Biochemist: Which surface of the target, a TIL domain-containing protein from Hyloidea, does this minibinder cover?

Structural biologist: A largely hydrophobic patch near the C terminus, plus neighbouring loops. All structures and binding outcomes here come from computational prediction, not measurement.

Biochemist: The target sequence is: MAFWSILLFLQPWIFVSLSEIVEFQSISKGCEDPYKVFRDKRMCYNNCDNLNSTTEACVKPLVYGCDCMDGYVYQSATSNVCVPVSSCNVICPPHMHFDPCLTSYRPTCSTLYKPPILSKGCLPRCVCNTGYVLSDAPVPTCVPIVNCKSIILVNA

The starting binder is: MSEKEKLREELQSEEFKEYIEKQKEKLKEKLKKENLKLRSDKIFDLVFDFALDLVVDKVLEEKLFDFEEPFDEEIDKLVKIVKEQYEEQKKEKQ

Predicted complex (target, then binder):
Amino acid sequence: MAFWSILLFLQPWIFVSLSEIVEFQSISKGCEDPYKVFRDKRMCYNNCDNLNSTTEACVKPLVYGCDCMDGYVYQSATSNVCVPVSSCNVICPPHMHFDPCLTSYRPTCSTLYKPPILSKGCLPRCVCNTGYVLSDAPVPTCVPIVNCKSIILVNA
Amino acid sequence: MSEKEKLREELQSEEFKEYIEKQKEKLKEKLKKENLKLRSDKIFDLVFDFALDLVVDKVLEEKLFDFEEPFDEEIDKLVKIVKEQYEEQKKEKQ
């Protein structure tokens, strides 16, 4: 009779301790996928099919969650699998070349003289070749910088 | 590293610093002579970097051993383009 009473008093404490340990370990592990990292701010879901866009592929803020780490992107627009950026067959538009890890957003004619806006991680993107910059059109294209209206001061 | 990248890196080294500054001063003087003013030093550096890229391409493709004539040619072309842009914007403001 006495040893049964002792076991009953210990069970609730053990159950609570195990539940807390499991929850703590889950929180401290971060992402289950070894190619993902937990991000606490806006993230862009880059994938092999959208890396050659001249517009920013991620215009919506994303919430907290696991996202591909630097050097990796999603395999496709509908895939949750991270693949190395080098495995994508990116074909860039004219006057562009692929950069696997930009650290700032691409300028346009109107933003060219402003300080760059830093990205939160690698932005694998096509970038304009030297001497070219993205136009201000709704679908930007690379134009020679000397063709930007914003580079010249016209007297008032 | 490509031949283009090697040559660009070499021209931006301390060995060629004085020569490159001379070419930058040529661009500044020609813009000033035409009463053209670029918006900032950053814009000037980008325009000059475009001229440098075109010069390197020309030197490598044509197997030239001198940069002076290619620089004079590309700088003159860019100044002409900038001048045409200025005249267009001046008409639009009137």

Residues numbered above 100 are therefore the target's, and every swap is in the binder. Each step is compared with the parent, the best design so far.

First come p.Lys37Gln and p.Ile43Tyr. Loop residue Lys37 pairs backbones with target Leu153, while Ile43 in helix 3 nestles against Leu112, Tyr113 and Ile151. How does the variant rank?

Structural biologist: Far below the parent in predicted binding, with no reliable placement on the target. Tyrosine may be too bulky for that niche, but the swaps aren't separated.

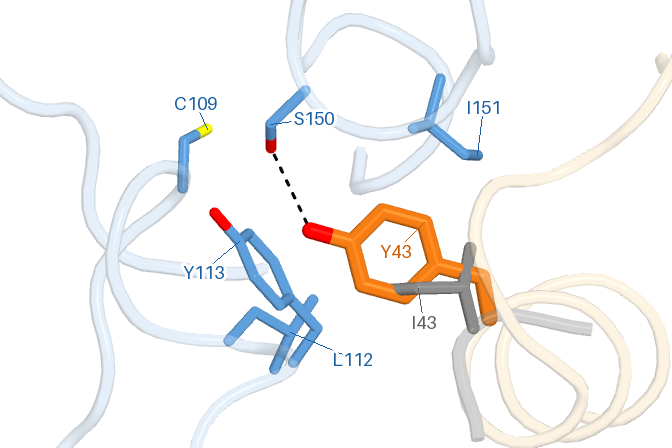
Close-up of p.Ile43Tyr, with the old side chain gray, the new one orange and target residues, including Leu112, Tyr113 and Ile151, blue. These views use one predicted model apiece and draw its polar contacts as dashes; some don't hold up in repeat predictions, and the text doesn't count them.

Biochemist: Loop residue Arg39 lies against target Tyr113, Ile151 and Leu153, and hydrogen-bonds to the Ser150 and Ile151 backbones. Describe p.Arg39Tyr.

Structural biologist: Decline, predicted to be steep. No trustworthy complex emerges. Perhaps a rigid ring cannot follow this surface as flexible arginine does.

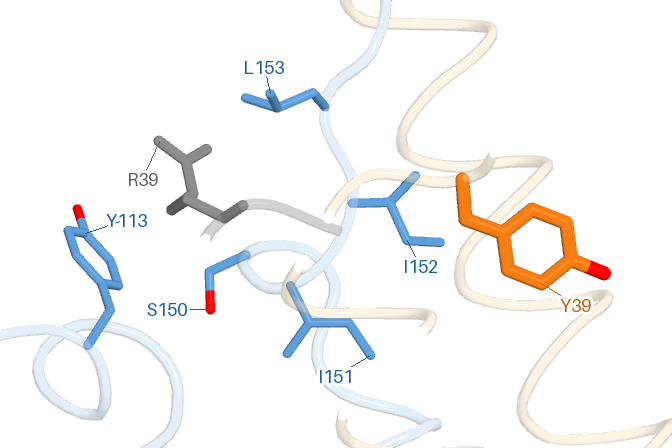
The p.Arg39Tyr variant laid onto the parent's pose, beside target Tyr113, Ser150 and Ile151.

Biochemist: Ile81 in helix 4 touches target Val146. What does p.Ile81Asn do to the strength of the complex?

Structural biologist: Weakens it, as modelled. Asn81 hydrogen-bonds to target Asn147 but leaves Val146, and binder Arg39, Lys42 and Asp53 lose contacts. The new bond probably doesn't repay the lost packing.

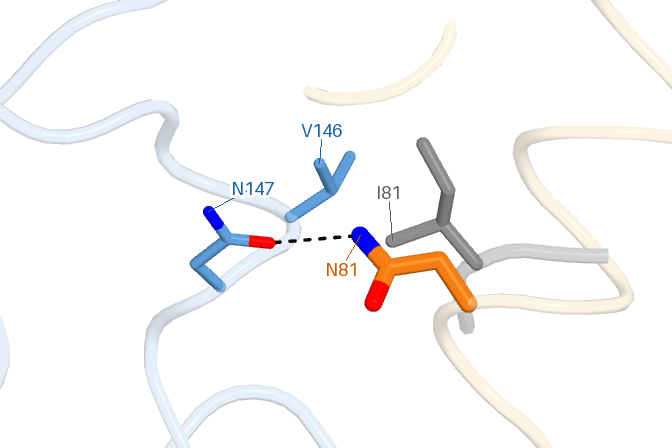
The p.Ile81Asn swap beside target Val146 and Asn147.

Biochemist: Take p.Arg39Ile with p.Phe50Met. Arg39 lies along target Ile151, and Phe50 in helix 3 covers Gly131 and Tyr132. Your best estimate?

Structural biologist: Binding weakens greatly, by this estimate, and the binder's position becomes uncertain. Losing arginine's reach or the aromatic ring could be responsible.

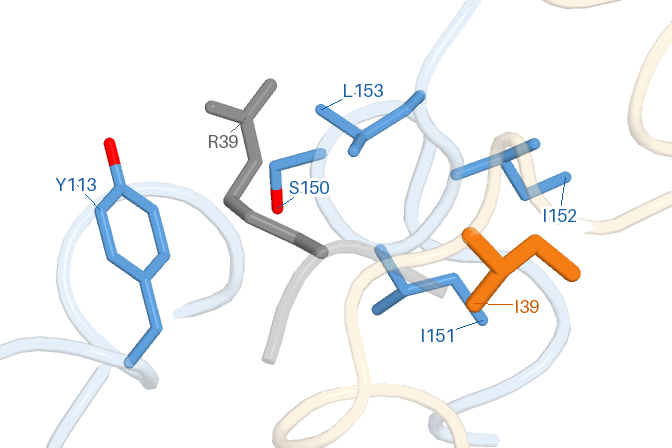
The p.Arg39Ile swap overlaid on the parent's pose, near target Tyr113 and Ile151.

Biochemist: How does p.Phe50Tyr rank, changing only that ring over target Gly131 and Tyr132?

Structural biologist: Above the parent in predicted binding, so it carries forward. Tyr50 keeps those contacts and adds target Pro144 and Val146, while binder Gln85 gains a hydrogen bond to the Val146 backbone. Tyrosine plausibly preserves aromatic packing while offering a polar tip at the patch's edge.

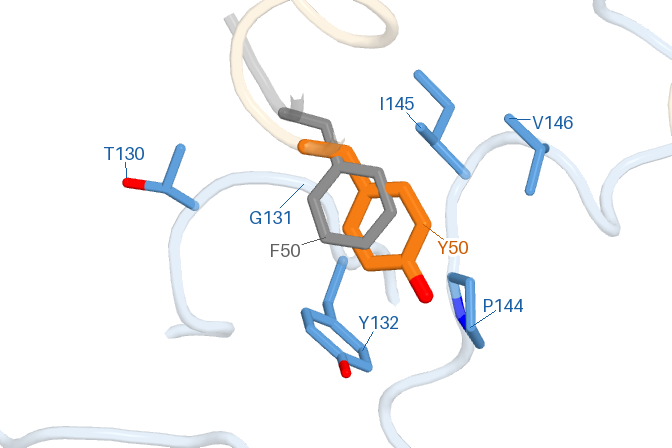
The p.Phe50Tyr swap among target Gly131, Tyr132, Pro144 and Val146.

Biochemist: Lys93, at the end of helix 4, rests on target Val154. The consequence of p.Lys93Leu?

Structural biologist: None of note is predicted, so the parent stays. Leucine touches Val154 too, suggesting lysine's hydrocarbon stem already suffices.

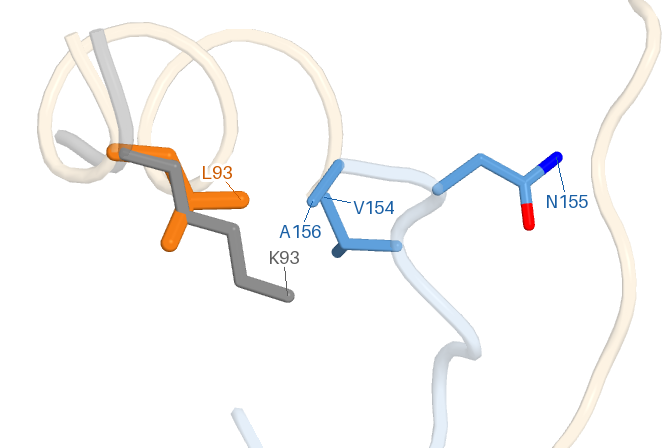
The p.Lys93Leu swap near target Val154, Asn155 and Ala156.

Biochemist: What do p.Lys37Pro and p.Ile81Gln do to the complex? The old residues meet target Leu153 and Val146, respectively.

Structural biologist: Weaken it severely, in the prediction, leaving no dependable arrangement. Proline lacks an amide hydrogen and restricts the backbone, so it may spoil pairing with Leu153, though glutamine could contribute.

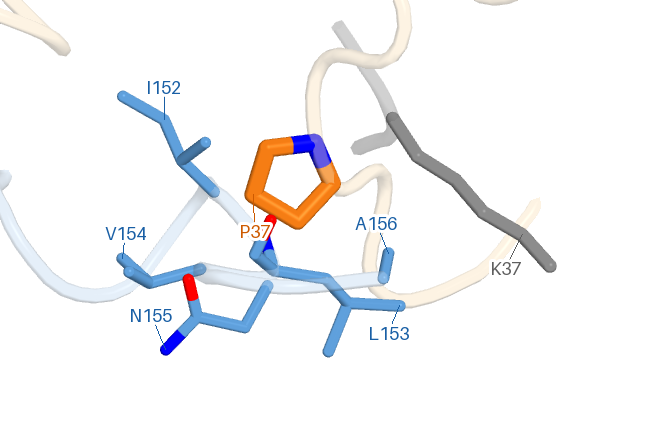
The p.Lys37Pro swap superimposed on the parent's pose, beside target Ile152, Leu153 and Val154.

Biochemist: Your estimate for p.Tyr19Leu with p.Gln85Thr? Tyr19 in helix 2 has no consistent target contact. Gln85 in helix 4 bonds to the target's Val146 backbone and touches Asn147.

Structural biologist: Binding strengthens, by this estimate, and both swaps enter the parent. Thr85 keeps those interactions and adds target Lys149 and Ile152, while Leu19 stays off the interface. Compact, branched threonine may fit more snugly, but neither swap can claim the credit alone.

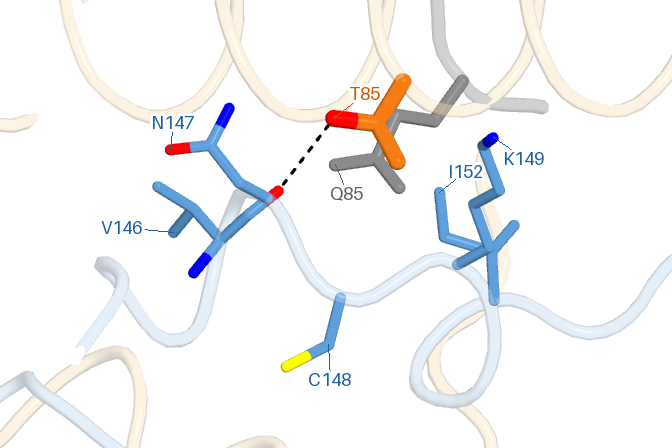
The p.Gln85Thr swap among target Val146, Asn147, Lys149 and Ile152.

Biochemist: Loop residue Leu38 leans on target Ile151, and Glu92 in helix 4 forms a salt bridge with Lys149. Where does p.Leu38Met with p.Glu92Arg rank?

Structural biologist: Far below the parent, as computed. Met38 only grazes the target, and Arg92 puts a positive charge beside Lys149. Looser packing and repulsion are both plausible causes.

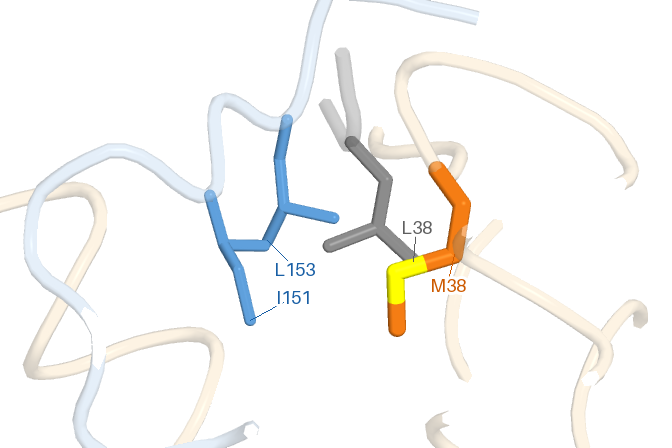
The p.Leu38Met swap beside target Ile151 and Leu153.

Biochemist: Leu78 in helix 4 sits against target Val146. A verdict on p.Leu78Phe?

Structural biologist: Decline, and a large one in the prediction. Phe78 reaches target Ile151 as well as Val146, but binder Val82 loses Val146, and Thr85 loses its hydrogen bond and its Asn147 contact. The larger ring may wedge the helix away.

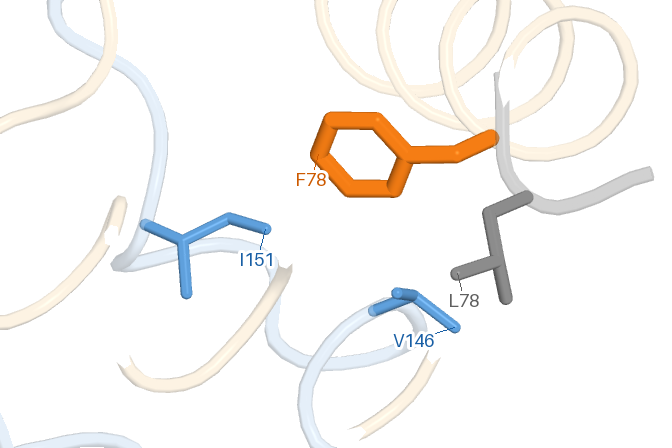
The p.Leu78Phe swap beside target Val146 and Ile151.

Biochemist: Tyr50 now touches target Gly131, Tyr132, Pro144 and Ile145, while Thr85 meets Val146, Asn147, Lys149 and Ile152. What do p.Tyr50Leu and p.Thr85Glu do to the complex?

Structural biologist: They are expected to weaken it. Leu50 covers similar ground, but Glu85 retains only Lys149 and loses the backbone hydrogen bond. That loss may matter, as may the missing ring.

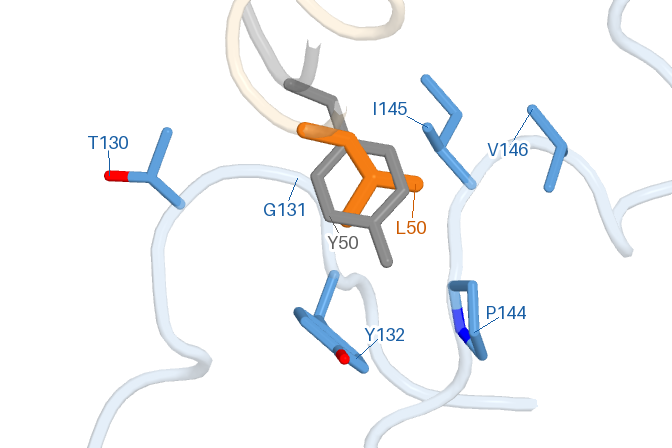
The p.Tyr50Leu swap among target Gly131, Tyr132 and Pro144.

Biochemist: Lys42 in helix 3 hydrogen-bonds to the target backbone at Leu112 and Lys114, and Ile81 still touches Val146. Do p.Lys42Arg and p.Ile81Glu strengthen, weaken or preserve binding?

Structural biologist: Strengthen it, by this estimate, and both are kept. Each new residue retains the old partners, and binder Tyr50 loses Pro144, so the contacts don't explain the gain. Arginine's broad, charged tip might suit backbone carbonyls, but its effect isn't isolated.

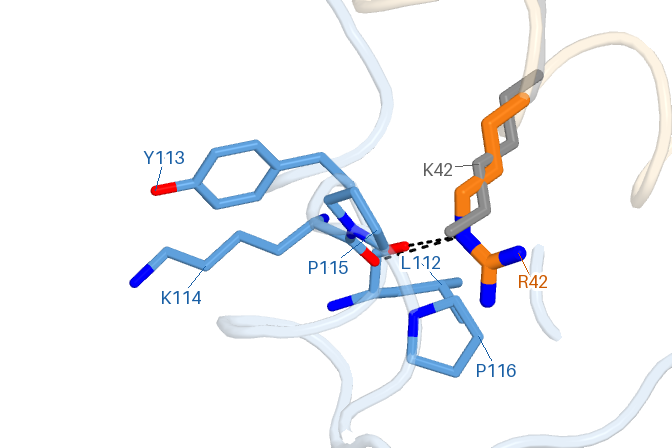
The p.Lys42Arg swap near target Leu112, Tyr113 and Lys114.

Biochemist: Val47 in helix 3 contacts target Val146, and Tyr50 covers Gly131 and Tyr132. How does p.Val47Ala with p.Tyr50Phe rank?

Structural biologist: Far below the parent in modelled binding. Ala47 scarcely reaches target Ile145 and Val146, while Phe50 keeps the ring's contacts and adds Pro144. Alanine probably leaves a gap, and undoing the earlier tyrosine swap may add to the cost.

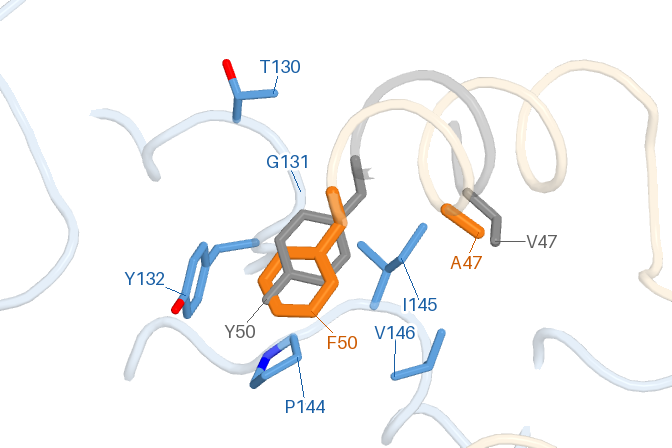
The p.Tyr50Phe and p.Val47Ala swaps near target Gly131, Tyr132, Ile145 and Val146.

Biochemist: Back to Leu38, against target Ile151. Your word for p.Leu38Ala?

Structural biologist: Decline, predicted to be sharp. Alanine merely brushes Ile151 and Ile152. The binder's loop gains contacts elsewhere, but its Thr85 and Tyr86 lose Ile152. Leucine's bulk seems to keep this target segment seated.

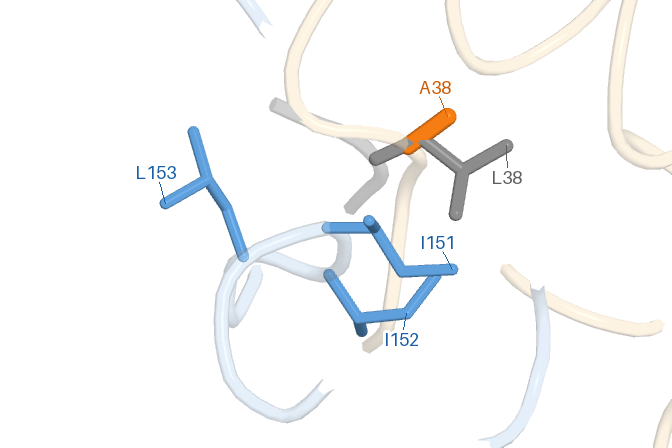
The p.Leu38Ala swap beside target Ile151, Ile152 and Leu153.

Biochemist: Arg39 lies against target Tyr113 and pairs backbones with Ile151, and Gln89 in helix 4 touches Val154. What do p.Arg39Leu and p.Gln89Arg do to the complex?

Structural biologist: Weaken it greatly, as computed, with no credible docking. The other Arg39 replacements behave alike, which points toward that swap without clearing Arg89.

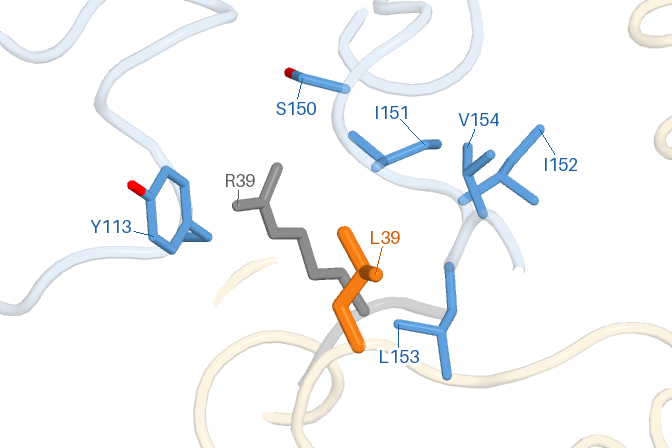
The p.Arg39Leu swap laid onto the parent's pose, near target Tyr113, Ile151 and Leu153.

Biochemist: Which design comes out best overall?

Structural biologist: The one carrying p.Tyr19Leu, p.Lys42Arg, p.Phe50Tyr, p.Ile81Glu and p.Gln85Thr. It is predicted to bind far better than the start, with a confidently modelled interface. Its sequence is: MSEKEKLREELQSEEFKELIEKQKEKLKEKLKKENLKLRSDRIFDLVFDYALDLVVDKVLEEKLFDFEEPFDEEIDKLVKEVKETYEEQKKEKQ

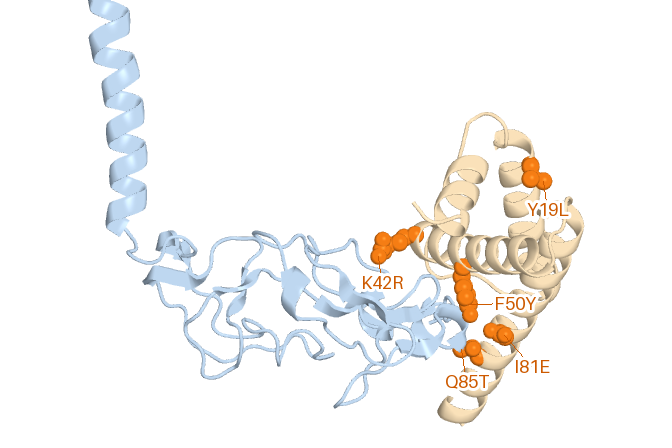
The whole final complex, with the target pale blue, the binder pale orange and side chains that differ from the start as orange spheres.

Biochemist: So what does this target want from a binder?

Structural biologist: The predictions favor a loop that pairs backbones with target Ile151 and Leu153, keeping branched, hydrophobic Leu38 and long, flexible Arg39. They favor medium-sized aliphatic side chains in the centre: binder Ile43 against Leu112, Tyr113 and Ile151, and Val47, Leu78 and Val82 around Val146.

At the rim, binder Tyr50 is the only improvement isolated by a single swap. Arg42 and Thr85 hydrogen-bond to the target backbone, though each arrives with a partner swap, and acidic Glu92 complements target Lys149. Binder position 81 accepts isoleucine or, alongside Arg42, glutamate, both of which reach Val146.

The predictions argue against replacing Arg39, shrinking Leu38, enlarging Leu78 or putting asparagine at 81. Less certainly, because the swaps come in pairs, they also disfavor proline at 37, a bulky ring at 43, alanine at 47 and a positive charge facing target Lys149.